Q: The target is a YCII-related domain-containing protein from Mycobacteriales: MALFAVEYTYSDATASARDEHRPKHRAWLGDLVEQGTVRATGPWTDGSGALILVDVADEAAARELMAQDPFAQRDLVDAVRITGWNPVMGVFNS

The starting antibody Fv is: VH: QVQLVQSGAEVKKPGSSVKVSCKASGYTYQYRKMHWVRQAPGQGLEWMGIIRTFTRSTYYNQRFKGRVTITADESTSTAYMELSSLRSEDTAVYYCARQEGKTAALQYWGQGTLVTVSS VL: DIVMTQTPLSLSVTPGQPASISCRSSQSVVTDNGVTSLHWYLQKPGQSPQLLIYKVSNRLSGVPDRFSGSGSGTDFTLKISRVEAEDVGVYYCMQNSFEPYTFGQGTKLEIK

Where is the site?

A: It spans target residues 8–17, a helix bearing Glu59 and Arg63, and the stretch from Ala72 through strand 78–82. Numbering is sequential along each chain, and antibody residues are marked VH or VL. All structures and binding effects here are a prediction model's plausible guesses, not measurements.

Q: What does glutamine in place of VL Phe98 do?

A: The phenylalanine has no stable target contact. Predicted affinity is about the same, and glutamine finds no partner either. The start remains the baseline.

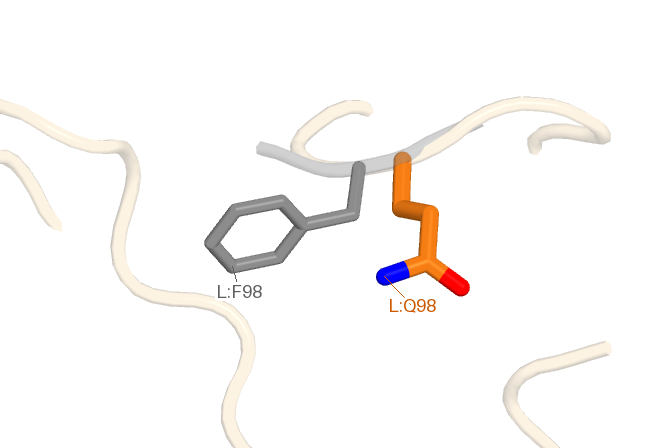
Glutamine (orange) in place of VL Phe98 (gray), with no target residue (blue elsewhere) near enough to draw. Each close-up shows one of several predicted models, with close polar atoms joined by dashes; a bond that most other predictions lack is treated as absent in the text.

Q: How about arginine in place of VH Tyr31, phenylalanine in place of VH Arg32 and tryptophan in place of VH Phe54?

A: VH Tyr31 hydrogen-bonds to Glu59 and the Val80 backbone, and lies against Arg63, Val80 and Ile82. VH Arg32 pairs with Asp78, while VH Phe54 nestles among Arg63, Met66, Ala67, Ala72 and Val80. Predicted affinity is far lower, and no reliable binding arrangement emerges to show which mutation matters.

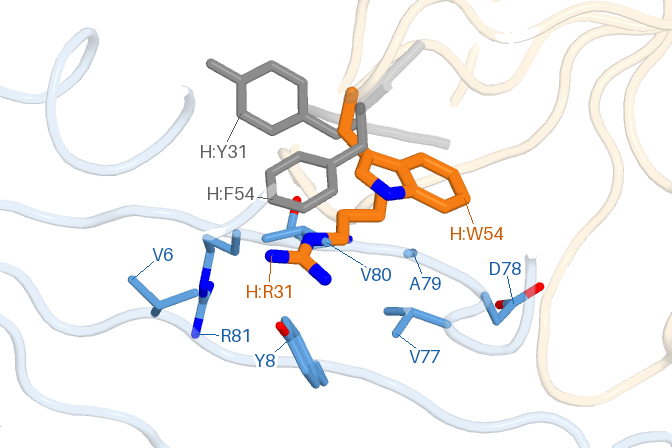
Tryptophan at VH 54 and arginine at VH 31, overlaid on the baseline pose near Tyr8 and Val80.

Q: And phenylalanine in place of VH Tyr29, asparagine in place of VH Tyr31 and tyrosine in place of VH Arg52?

A: VH Tyr29 covers Glu7, Thr9 and target residues 79–81, VH Tyr31 bonds to Glu59, and VH Arg52 forms a salt bridge with Asp75. This step comes out far behind in the prediction. Its placement is uncertain, perhaps because both acids lose partners.

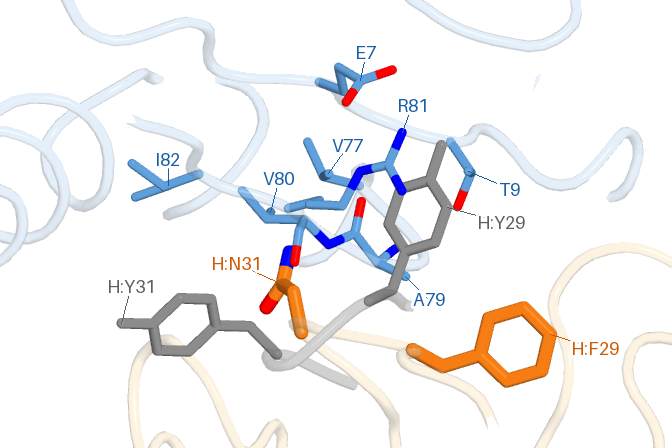
Asparagine at VH 31 and phenylalanine at VH 29, overlaid on the baseline pose near Thr9 and Val80.

Q: What about asparagine in place of VH Ala104?

A: This CDR-H3 alanine only grazes Ser11. Predicted affinity is higher, making this the baseline. Asparagine hydrogen-bonds to Ser11, which a methyl group cannot do, and that probably explains the gain.

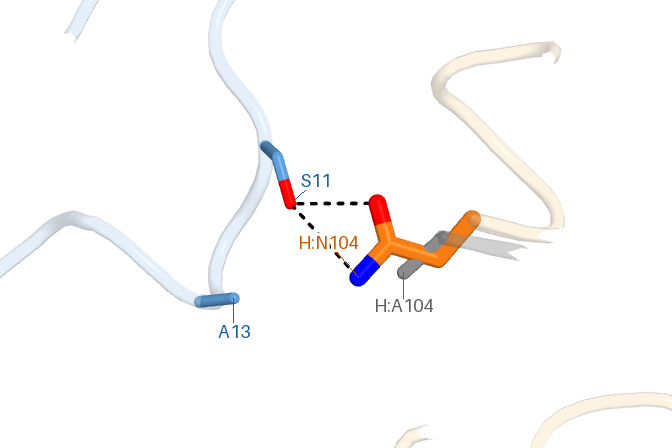
Asparagine in place of VH Ala104, beside Ser11 and Ala13.

Q: Aspartate in place of VH Gln30?

A: The glutamine rests against Arg81 and hydrogen-bonds to Glu59 and the backbones of Val80 and Ile82. Predicted affinity is lower. Aspartate gains a salt bridge to Arg81, apparently too little to offset losing those bonds and some of VH Tyr29's packing.

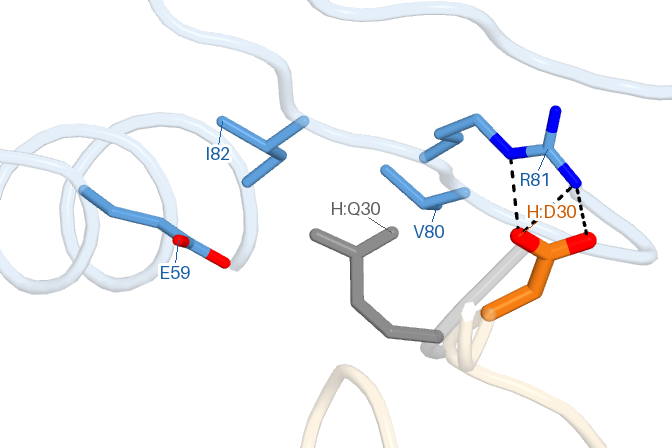
Aspartate in place of VH Gln30, near Glu59 and Arg81.

Q: Phenylalanine in place of VH Tyr31, with lysine in place of VH Arg52?

A: The originals engage Glu59 and Asp75, respectively. The pair falls far behind in the prediction, with no dependable pose. The missing hydroxyl or lysine's shorter reach could be responsible.

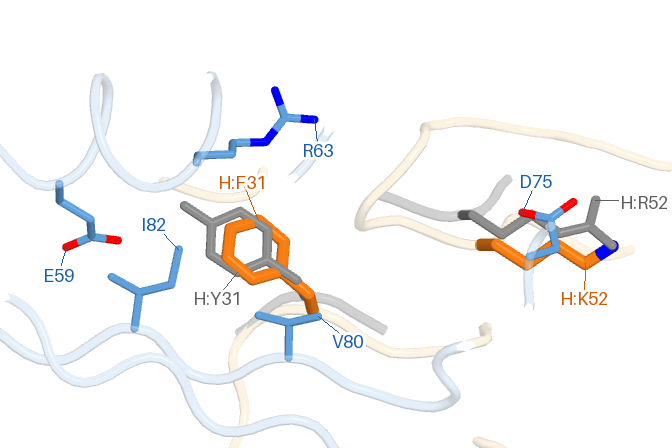
Phenylalanine at VH 31 and lysine at VH 52, with Glu59 and Asp75.

Q: What follows from serine in place of VH Arg32, arginine in place of VH Phe54 and serine in place of VL Asn33?

A: In order, they contact Asp78, the patch around Met66, and the Asp12 backbone. Predicted affinity is much lower. The complex is unresolved, though a positive charge plausibly suits neither that nonpolar patch nor nearby Arg63.

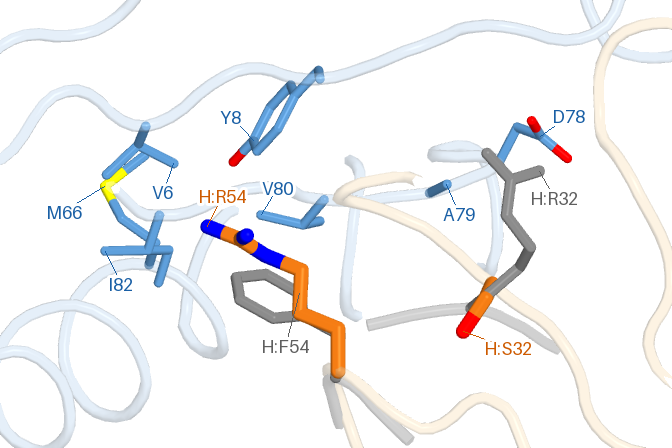
Arginine at VH 54 and serine at VH 32, overlaid on the baseline pose near Met66 and Asp78.

Q: And arginine in place of VH Tyr31 alone?

A: The tyrosine links Glu59 and Arg63 on the helix with Val80 and Ile82 on the strand. Predicted affinity is far lower, without a trustworthy pose. Arginine probably cannot reproduce the ring's fit.

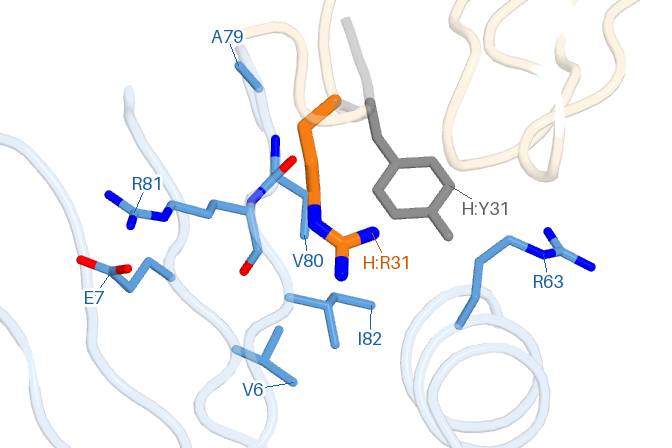
Arginine in place of VH Tyr31, overlaid on the baseline pose near Arg63 and Val80.

Q: Threonine in place of VH Gln30, plus leucine in place of VH Asn104?

A: The glutamine bonds to Glu59 and the strand, the asparagine to Ser11. The prediction puts this step far behind and leaves its contacts uncertain. Leucine's side chain cannot hydrogen-bond, and branched threonine may disturb the backbone pairing.

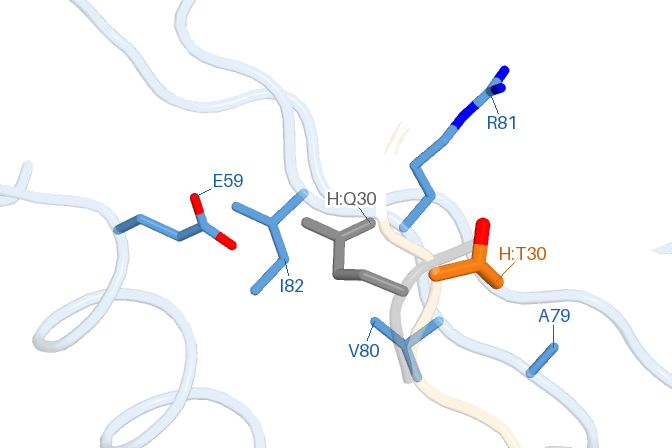
Threonine in place of VH Gln30, near Glu59 and Val80.

Q: What if threonine in place of VH Gln30 comes with methionine in place of VL Val35?

A: The glutamine holds the strand, and the valine touches Asp12 and Ala13. Again predicted affinity is far lower, with no settled pose. Suspicion falls on the shared threonine, but no step isolates it.

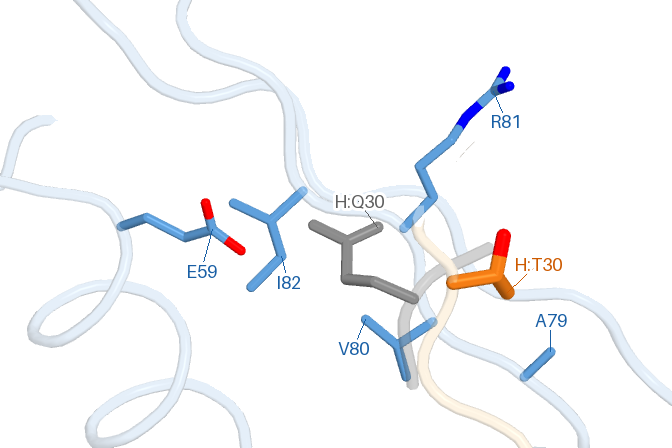
Threonine in place of VH Gln30, beside Arg81 and Ile82.

Q: Tryptophan in place of VH Tyr31?

A: Tyrosine bonds to Glu59 while fitting against Arg63, Val80 and Ile82. Tryptophan comes out far behind in the prediction and cannot be placed reliably. Aromatic character seems insufficient without tyrosine's size and hydroxyl.

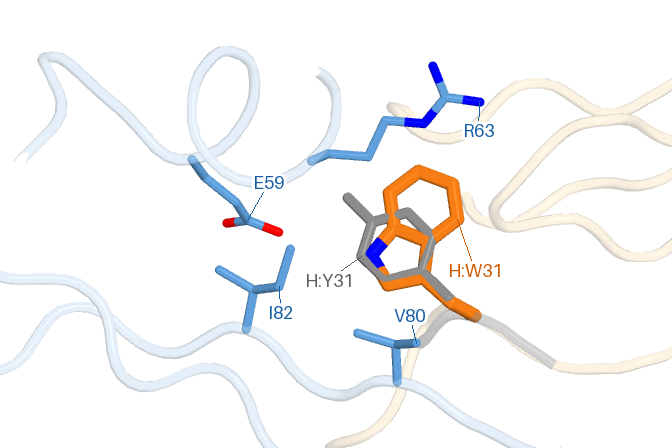
Tryptophan in place of VH Tyr31, among Glu59, Arg63, Val80 and Ile82.

Q: How about valine in place of VL Thr31 and glutamine in place of VL Phe98?

A: The threonine brushes Ala13, and the phenylalanine has no lasting contact. The pair comes out ahead in the prediction and joins the baseline. Valine packs against Ala13, while VL Asp32 now meets Ser16 and VL Asn33 meets Ala15. Valine's nonpolar fit is the likely cause, since the glutamine still lacks a partner and was neutral alone.

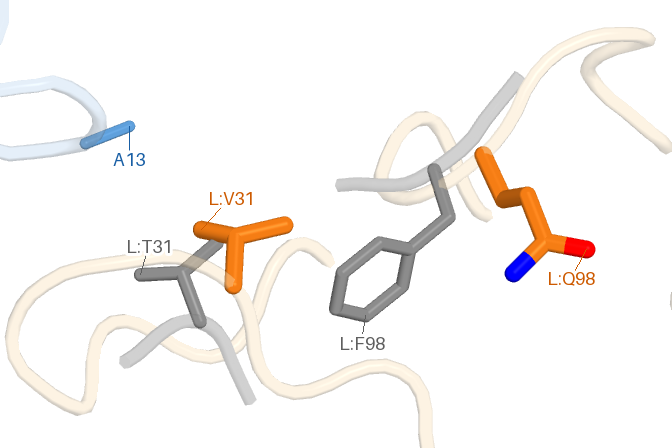
Valine at VL 31 and glutamine at VL 98, with Ala13.

Q: Valine in place of VH Tyr29, leucine in place of VH Gln30 and glutamate in place of VH Thr55?

A: The first two line the strand around Arg81, and the threonine touches Ala72. Predicted affinity is far lower. With no clear pose, lost aromatic packing and hydrogen bonds are only possible explanations.

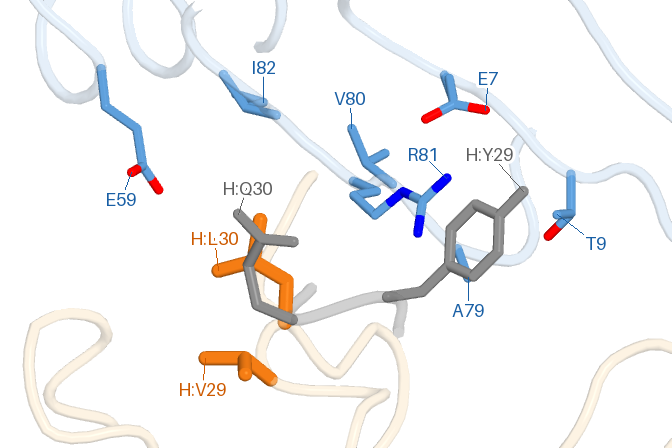
Valine at VH 29 and leucine at VH 30, overlaid on the baseline pose near Thr9 and Arg81.

Q: Glutamate in place of VH Arg56, with tyrosine in place of VH Gly101?

A: The arginine sits near the similarly charged Arg63, and the glycine's backbone bonds to Asp78. Predicted affinity is lower. Glutamate pairs with Arg63, tyrosine lies against Thr9 and Asp78, and Asp78 switches its salt bridge from VH Arg32 to VH Lys33. These contacts do not readily explain the decline.

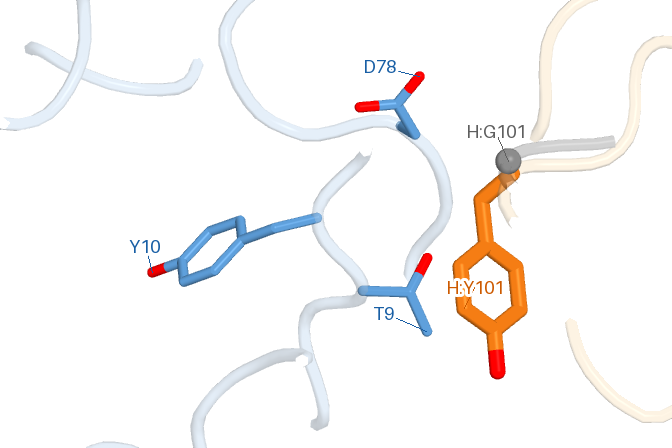
Tyrosine in place of VH Gly101, near Thr9, Tyr10 and Asp78.

Q: What about phenylalanine in place of VH Tyr31, tyrosine in place of VH Phe54 and threonine in place of VH Arg56?

A: All three border Arg63, with VH Tyr31 also reaching Glu59 and VH Phe54 reaching Met66. This lands far behind in the prediction, its geometry uncertain. Removing a bonded hydroxyl and adding one at a nonpolar patch may both cost.

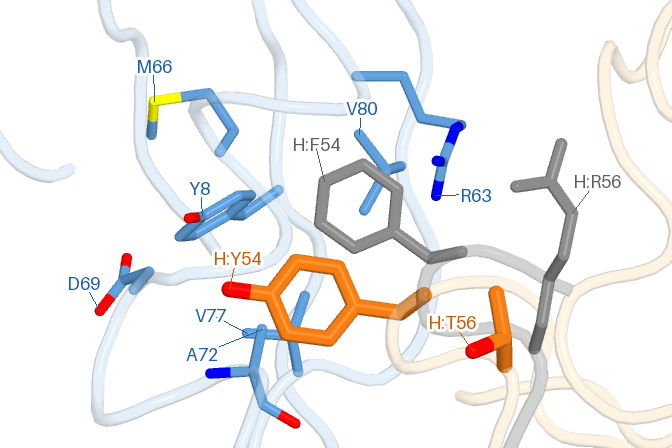
Tyrosine at VH 54 and threonine at VH 56, overlaid on the baseline pose near Arg63 and Met66.

Q: Tyrosine in place of VH Gln30, tyrosine in place of VH Phe54 and aspartate in place of VH Thr55?

A: The glutamine bonds to the strand, and the other two touch Ala72. Predicted affinity is much lower, with no convincing complex. Crowding at the strand or added polarity near Ala72 might contribute.

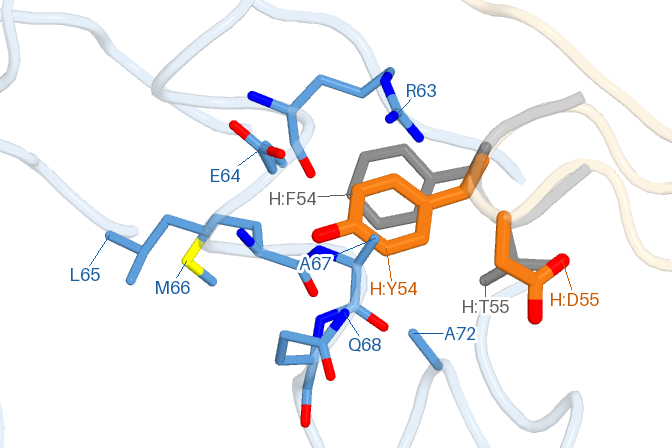
Tyrosine at VH 54 and aspartate at VH 55, overlaid on the baseline pose near Ala67 and Ala72.

Q: And aspartate in place of VH Gln30, tyrosine in place of VH Arg32 and proline in place of VH Gly101?

A: The glutamine bonds to Glu59 and the strand, and the other two engage Asp78. Predicted affinity is far higher, so all three enter the baseline. Proline presses against Thr9 and Asp78, while tyrosine only skims Asp78 and Ala79. VH Lys33 gains a salt bridge to Asp78 and the VH Thr53 backbone bonds to Arg63, although VH Tyr29 loses some packing.

Despite sitting near negative Glu59, aspartate now keeps the Val80 and Ile82 backbone bonds it lost alone. Its companions may reseat the loops, perhaps helped by proline's rigidity, but no single mutation can take the credit.

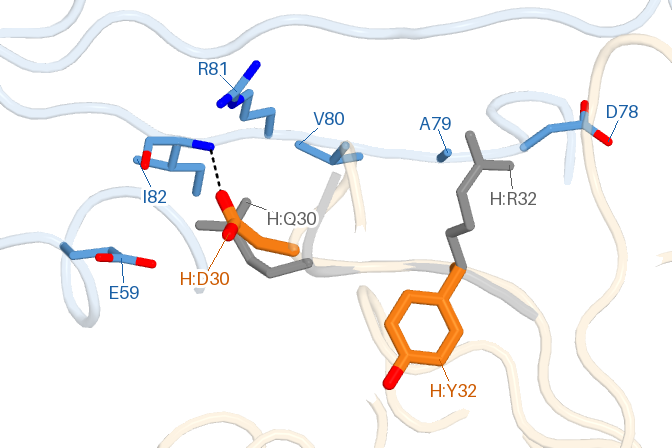
Aspartate at VH 30 and tyrosine at VH 32, with Glu59, Asp78 and Arg81.

Q: Which design leads overall?

A: That one, far ahead of the start in the prediction. It carries VH Asp30, Tyr32, Pro101 and Asn104, with VL Val31 and Gln98: VH: QVQLVQSGAEVKKPGSSVKVSCKASGYTYDYYKMHWVRQAPGQGLEWMGIIRTFTRSTYYNQRFKGRVTITADESTSTAYMELSSLRSEDTAVYYCARQEPKTNALQYWGQGTLVTVSS VL: DIVMTQTPLSLSVTPGQPASISCRSSQSVVVDNGVTSLHWYLQKPGQSPQLLIYKVSNRLSGVPDRFSGSGSGTDFTLKISRVEAEDVGVYYCMQNSQEPYTFGQGTKLEIK

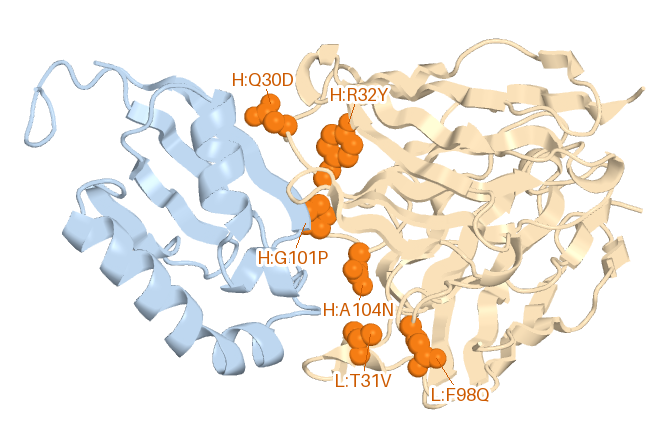
The final complex, with the target pale blue, the binder pale orange and changed side chains as orange spheres.

Q: What does this target want from a binder?

A: The predictions favor backbone pairing from VH 30 and 31 to Val80, tyrosine at VH 31 reaching Glu59, and probably phenylalanine at VH 54 on the Met66 patch. They retain positive side chains at VH 33, VH 52 and VL 55, facing the acids Asp78, Asp75 and Asp12. Small nonpolar residues at VL 31 and 35 suit Ala13, with VL Asp32 hydrogen-bonding to target residues 15–17. Asparagine is favored at VH 104, though its Ser11 bond is absent from the final model, and VH Asp30, Tyr32 and Pro101 are favored as a set.

The predictions argue against replacing VH Tyr31 or introducing VH Asp30 alone. More tentatively, since these only appear in combinations, they disfavor threonine at VH 30 and larger or more polar side chains at VH 54.